Client: The target is a NADAR domain-containing protein from an unclassified Fibrobacter.

Target sequence: MQQNSIRIYHLTKSCAFVRASDKWGAFSNMGMRFPFLLENTLIKSSEHLYQALKFQNNPSIQSEILDAPNGLESKKTAYKYVKEMQSNRIKIMRFSLFMKYTAYTNYFNDIFEKTRNNDIVEISSKDEFWGTKKISPKTYQGTNALGRLWMEIREQREKIQERKDCFFLLENEIKYTTSVTKTEIGGKIIFPGF

Starting minibinder: DDDDDDDDDAVYAALLRFLREALRDSGGKLSANSSDKELEEVLAAFFKENADSPDGRAYAKFMPYANGNSKLVVALLREVIASR

Structure prediction before any mutation:
């Protein structure tokens, strides 16, 4: 995926969402209806996991983030420590979405079929990297990194189902999840058997 | 990030209500000291008796999409227990 390219998305060719409650809101990081376990640790949303993974050497900070009651509060908690996202933001988001997908494979495969070949697009007034901004009545512009990661999972879903315990599911950092999954989440080492 | 202050859908709310109802129905049998096995057994029994309720139906819809993961539901019940 070309991580920083800006694209234009057309409403008629997009499954677009603003909020977790929208028709396509299952793709939102903020949705609370997709909790999952990561090595017996409850992850309340993919936003919790994403924010916690920013603090690889700080298990107490990770625990505080994971304990937040919802995605917005997990984000606010991470901001208390004023940590800037480094070049790995796509890597940790990809891992977070991969875990969410594998926990709810039946659900997301059904939703993916309904998306057909349409783009998956996050709409955000403040964030053109993860999402897009409205630039006309029917067009949106931004990197849409969140939507592009979901479209990556959609494309790879058959390989993921066939080899969900394999190290190679994506050609990048998911294939080597031991470097990510061996970092502590809530003080635990996470093995690559996911 | 203020734009992301959405409420979650009713499915998760119904799941949490179902877990709270199971905890209440247990009459104090379920606590932080309960084993995973005990929690699983009480939840299974409660679901068997309450599958036709609105929240029981939401639970039933949730489970297939979560690959039938009973360990996850136990972890959610522990979160409900801890938050009371």
């Amino acid at each position: 995926m070309q991580q920083n390219s800006i694209r234009i998305y057309h409403l008629t060719k997009s499954c677009a969402f603003v909020r977790a409650s929208d028709k396509w809101g299952a793709f939102s990081n903020m949705g609370m209806r997709f909790p999952f376990l990561l090595e017996n640790t409850l992850i309340k949303s993919s936003e919790h996991l994403y924010q916690a993974l920013k603090f690889q050497n700080n298990p107490s900070i990770q625990s505080e983030i994971l304990d937040a009651p919802n995605g917005l509060e997990s984000k606010k908690t991470a901001y208390k420590y004023v940590k800037e996202m480094q070049s790995n933001r796509i890597k940790i988001m990809r891992f977070s979405l991969f875990m969410k997908y594998t926990a709810y494979t039946n659900y997301f495969n059904d939703i993916f079929e309904k998306t057909r070949n349409n783009d998956i697009v996050e709409i955000s007034s403040k964030d053109e990297f993860w999402g897009t901004k409205k630039i006309s009545p029917k067009t949106y512009q931004g990197t849409n990194a969140l939507g592009r990661l979901w479209m990556e999972i959609r494309e790879q879903r058959e390989k993921i189902q066939e080899r969900k315990d394999c190290f190679f599911l994506l050609e990048n950092e998911i294939k080597y999840t031991t470097s990510v999954t061996k970092t502590e989440i809530g003080g635990k080492i996470i093995f690559p058997g996911f | 990030d203020d734009d992301d202050d959405d409420d979650d859908d009713a499915v998760y709310a119904a799941l949490l209500r179902f877990l709270r109802e199971a905890l209440r129905d247990s009459g104090g049998k379920l606590s932080a000291n309960s084993s995973d096995k005990e929690l699983e057994e009480v939840l299974a029994a409660f679901f068997k008796e309450n599958a036709d309720s609105p929240d029981g139906r939401a639970y039933a819809k949730f489970m297939p999409y979560a690959n039938g993961n009973s360990k996850l539901v136990v972890a959610l019940l522990r979160e409900v227990i801890a938050s009371r």

Consultant: Every structure and binding outcome here is a computed prediction rather than a measurement.

Client: Does D1Q/D6W/L72E strengthen or weaken the complex?

Consultant: It is predicted to weaken it greatly. The binder's L72, on helix 4, rests against target P35, F36 and L37, while D1 and D6 make no lasting contact. The variant cannot be placed reliably, probably because glutamate brings a charge to that hydrophobic patch. The starting sequence remains the working design until a step improves on it.

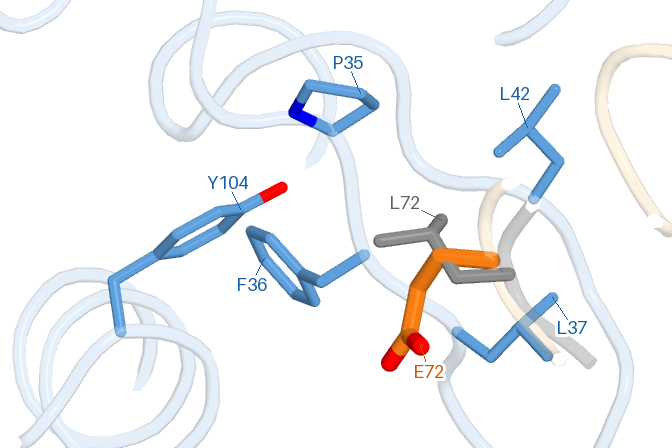
L72E near target P35, F36 and L37, with the old side chain gray, the new one orange and target residues blue. The close-ups each come from a single predicted structure, whose polar contacts are dashed; the description keeps to bonds found in a majority of the models.

Client: Would you classify D9S/Y12A/Y65F as affinity-enhancing, affinity-reducing or neutral?

Consultant: Affinity-reducing, by prediction. On binder helix 1, S9 loses the salt bridge to target R33, and A12 keeps target M32 but no longer reaches R33 or P35. Those losses seem to outweigh binder F65 touching target Y104 as well as Y107.

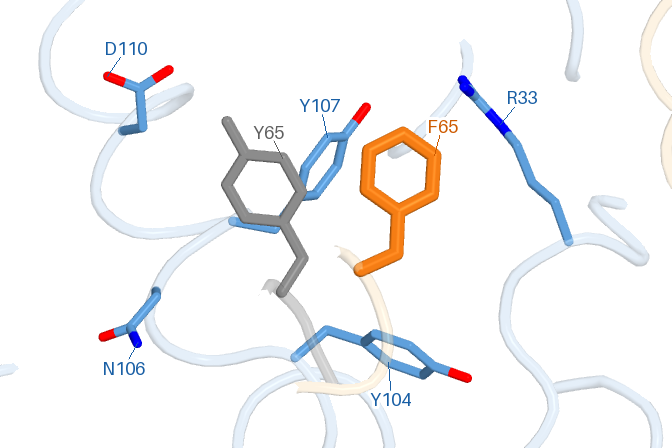
Y65F near target Y104 and Y107.

Client: With D1I/A66L, would the complex be more or less stable?

Consultant: Less stable, as modelled. Binder I1 finds target Y107, but loop position 66 leaves target Y104. The binder shifts, and its D9 and Y12 lose target R33. Leucine may be too large for alanine's place.

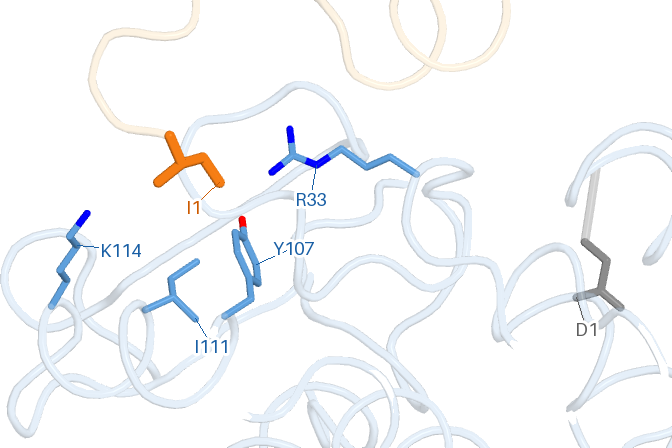
D1I near target Y107, with the old binder laid onto the new pose.

Client: Is D9L/E79D predicted to be the better binder?

Consultant: No, it is predicted comparable, so neither substitution is kept. Binder L9 lies against target S21 and R33, which may offset its lost salt bridge. The shorter D79 still touches target L42 and pairs with K44.

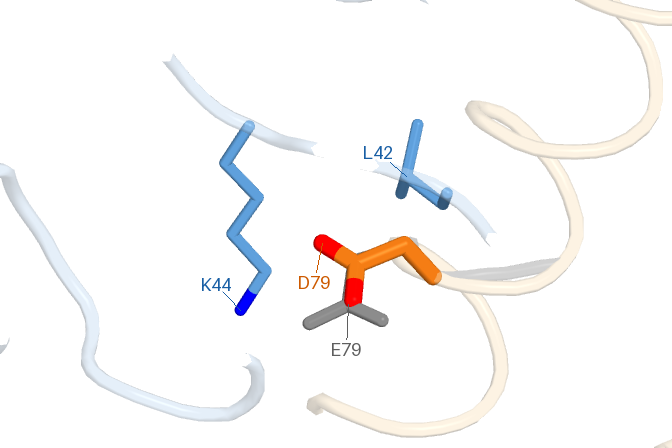
E79D beside target L42 and K44.

Client: How would Y12L/K71Q change engagement with the target?

Consultant: It is expected to weaken engagement. Binder L12 keeps only target M32, and the binder moves, breaking its D9 salt bridge. Position 71 just grazes target L37 either way, so lost reach at 12 is the likelier cause.

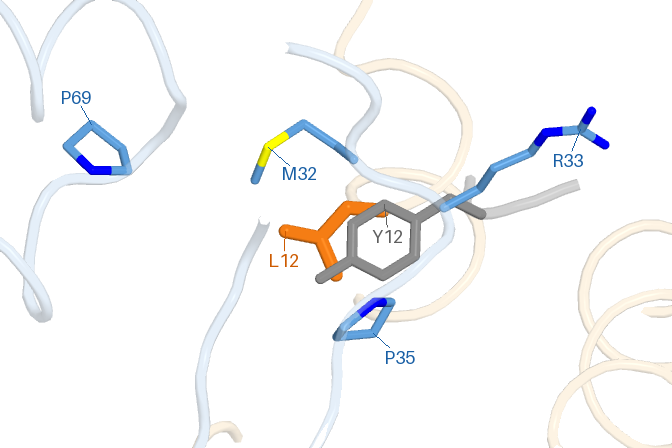
Y12L near target M32, R33 and P35.

Client: Does L72Q/A75W strengthen or weaken the complex?

Consultant: It weakens the predicted complex sharply, leaving no trustworthy arrangement. Binder position 72 again turns polar against a hydrophobic patch, while tryptophan may crowd target L42, where A75 fits. This step cannot separate the two effects.

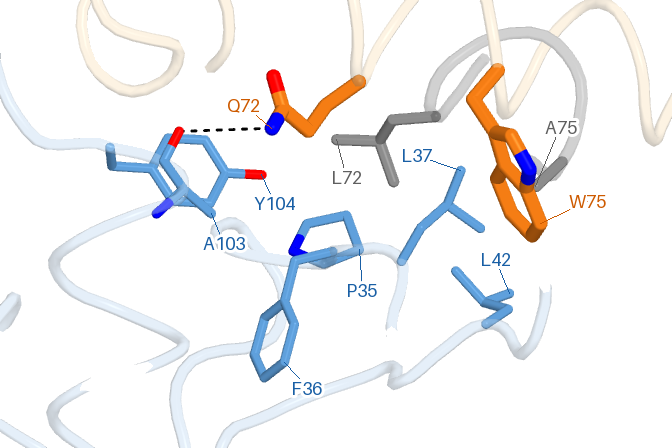
L72Q/A75W near target P35, F36, L37 and L42.

Client: How would you classify Y65M/G68Q/S70P for affinity?

Consultant: Affinity-enhancing in the prediction, and all three substitutions join the working design. Binder M65 lies against target Y104 as well as Y107. Where glycine made no lasting contact, Q68 touches target L37 and hydrogen-bonds to its backbone. Binder N67 gains a backbone-to-backbone hydrogen bond with target A103, and binder K71 settles onto L37. P70 has no regular partner, though proline may steady the start of helix 4. No substitution can take the credit alone.

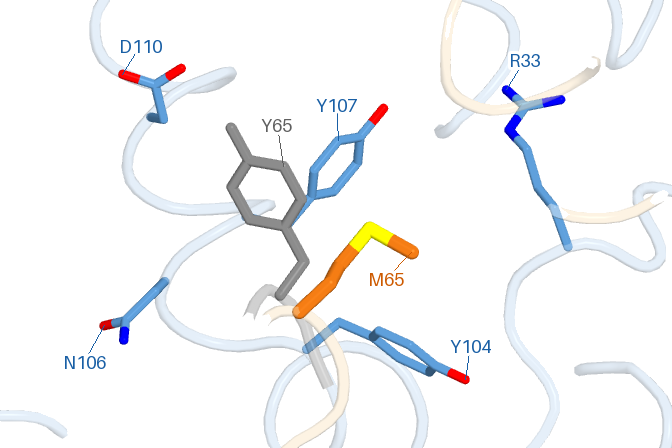
Y65M near target Y104 and Y107.

Client: If K71L/E79R went in, would the complex be more or less stable?

Consultant: Far less stable, by prediction. Binder position 71 loses its hydrogen bond to target N40 and most of its contact with L37, while R79 only brushes target L42. The binder shifts and loosens its hold on target T102 and Y104. Arginine may be repelled by target K44.

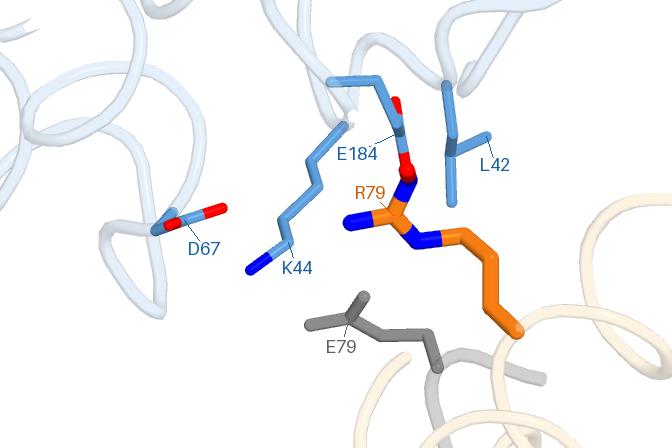
E79R near target L42, K44 and D67.

Client: Is Y12M/E79D predicted to be the better binder?

Consultant: Yes, predicted better, and both substitutions are carried forward. In the working design, Y12 touches only target M32, and E79 only target L42. Flexible M12 instead lies along target R33 and P35, while D79 adds a salt bridge to target K44. Either could contribute, since the earlier, neutral step with E79D also changed position 9.

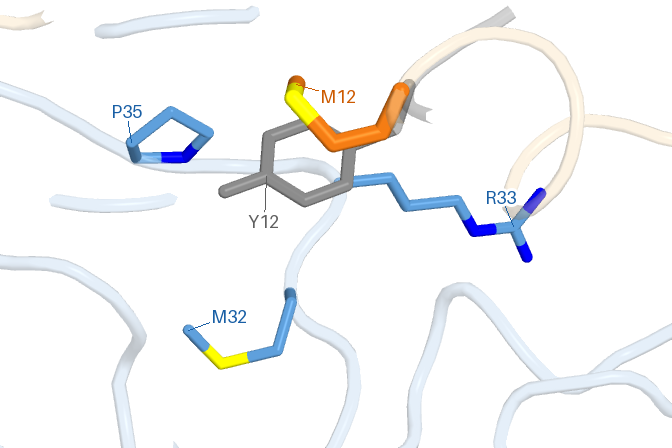
Y12M near target M32, R33 and P35.

Client: How would A32P/M63F/K71A change engagement?

Consultant: It weakens modelled engagement. Binder positions 32 and 63 stay off the target, but A71 scarcely reaches target L37, suggesting that lysine's long carbon chain is useful there. Binder N67 also loses target A103 and T105, despite gains for binder D8 elsewhere.

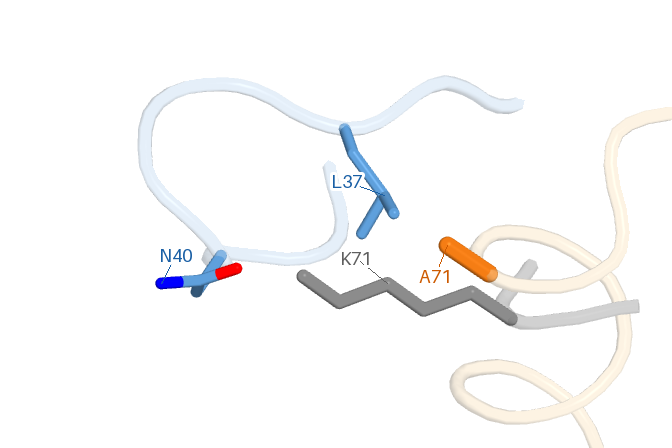
K71A near target L37 and N40.

Client: Does D8P/A60L/M63F strengthen or weaken the complex?

Consultant: It is predicted to weaken it greatly. Binder D8 forms a salt bridge with target R33 and a hydrogen bond with Y107. Proline touches both, plus target F34, but can make neither bond. Binder N67 and Q68 also lose their backbone bonds to target A103 and L37. L60 and F63 make no lasting contact, though they could act through the binder's fold.

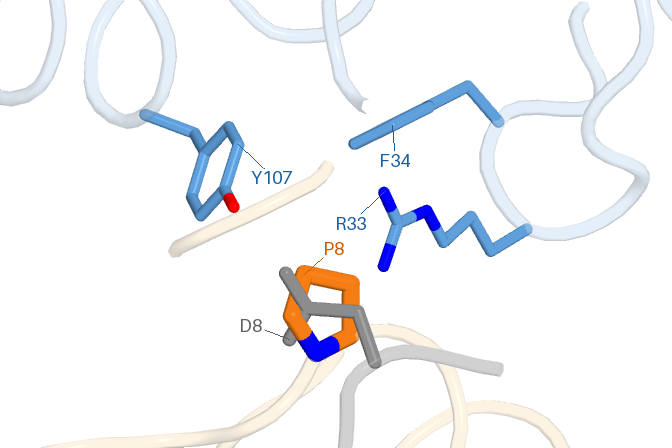
D8P near target R33, F34 and Y107.

Client: Is D25A/P64E/K71A affinity-enhancing, affinity-reducing or neutral?

Consultant: Affinity-reducing, as computed. Binder positions 25 and 64 have no consistent partner before or after. Once more, A71 nearly loses target L37 and binder N67 leaves target A103. The repetition points toward K71A without isolating it.

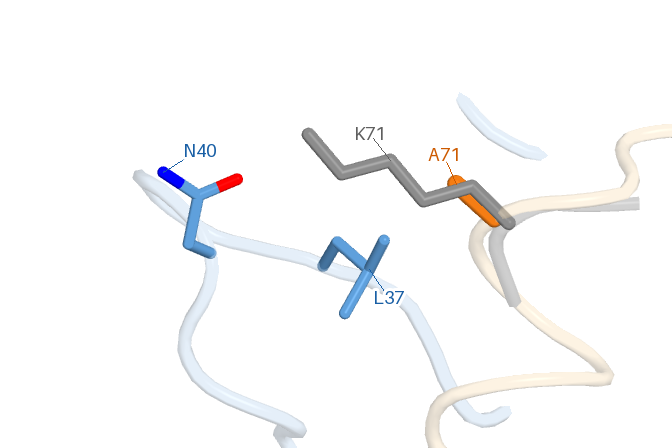
K71A beside target L37 and N40.

Client: With E40A/M63F, would the complex be more or less stable?

Consultant: Much less stable in the prediction. Neither binder position holds the target before or after, so their own contacts cannot explain it. Binder N67 rearranges and Q68 loses its hydrogen bond to target L37, perhaps because phenylalanine disturbs helix 3 just ahead of their loop.

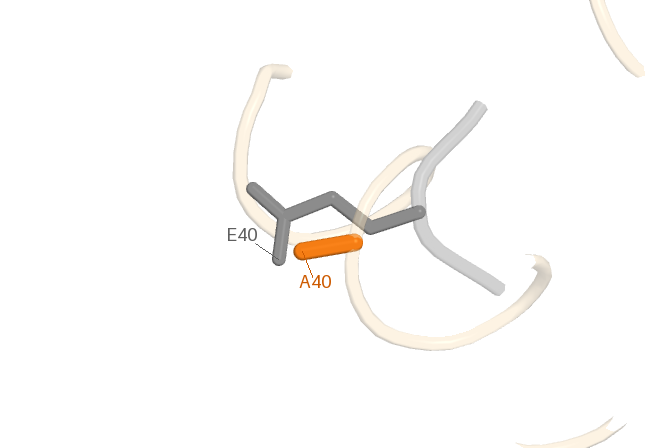
E40A, with no target residue close enough to draw.

Client: Is D2Q/A66V/L76Y predicted to be the better binder?

Consultant: No, predicted far worse. Binder position 2 stays free and Y76 keeps leucine's partners, target P35 and L42, but V66 loses target Y104. The binder shifts, pulling its M12, F62 and N67 from target P35, Y104 and T102, respectively. Extra bulk at 66 or 76 may be responsible.

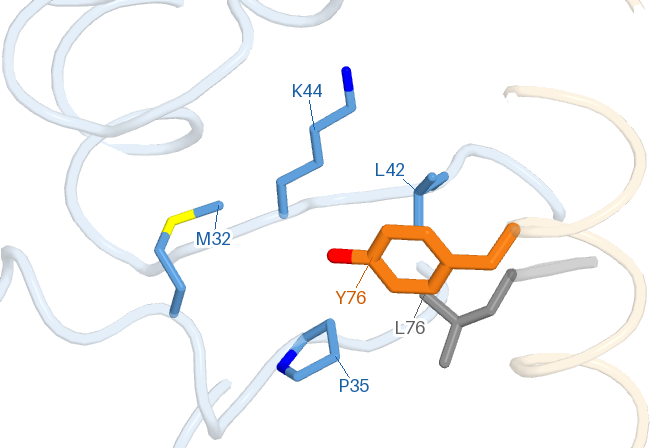
L76Y near target P35 and L42.

Client: How would D8P/M12Y/Q68I change engagement?

Consultant: It is expected to weaken engagement severely. Binder Y12 adds target M32 to methionine's contacts, but P8 gives up the bonds to target R33 and Y107, and I68 loses target L37. Neither of those side chains can hydrogen-bond, which plausibly explains much of the decline.

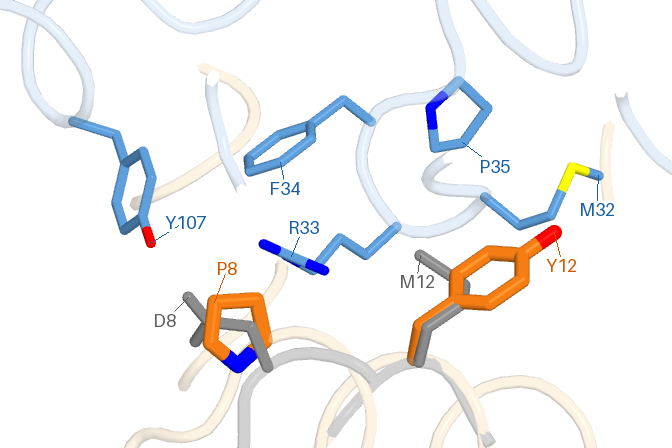
D8P/M12Y near target M32, R33, P35 and Y107.

Client: Does E40A/A44S strengthen or weaken the complex?

Consultant: It weakens the modelled complex. Both positions sit on binder helix 2, away from the target. Binder N67 alters its bonding to target A103 and loses T105, but the contacts do not reveal why.

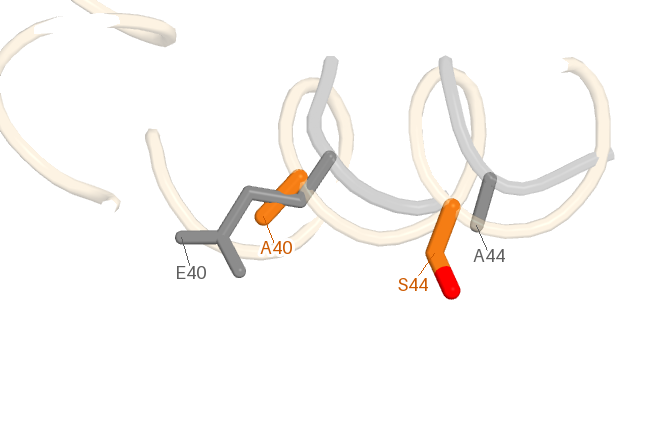
E40A/A44S, with no target residue near enough to show.

Client: Which design comes out best overall?

Consultant: The one carrying Y12M/Y65M/G68Q/S70P/E79D. It is predicted to bind far better than the start, with a confidently modelled interface.

Final sequence: DDDDDDDDDAVMAALLRFLREALRDSGGKLSANSSDKELEEVLAAFFKENADSPDGRAYAKFMPMANQNPKLVVALLRDVIASR

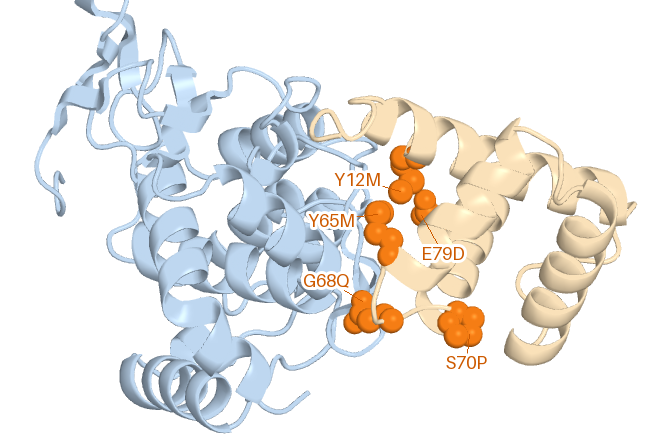
The final complex, with the target pale blue, the binder pale orange and side chains that differ from the start as orange spheres.

Client: What does this target want from a binder?

Consultant: The predictions favor leucines at binder positions 72 and 76, covering the target's hydrophobic P35, F36, L37 and L42, with the long K71 alongside. They favor methionine at 12 against target R33 and P35, and binder F62, M65 and a small A66 around target Y104.

Polar contacts complete the modelled interface. The binder's acidic D8 and D79 pair with target R33 and K44, its N67 bonds to target T102, A103 and T105, and its Q68 amide reaches the backbone of target L37.

Because the substitutions come in groups, the cautions are inferences. The predictions disfavor a polar residue at 72, added bulk at 66 or 76, arginine at 79, alanine at 71, and removing the hydrogen-bonding groups at 8 or 68. Positions off the interface need care too, since every variant containing M63F or E40A is predicted to bind worse.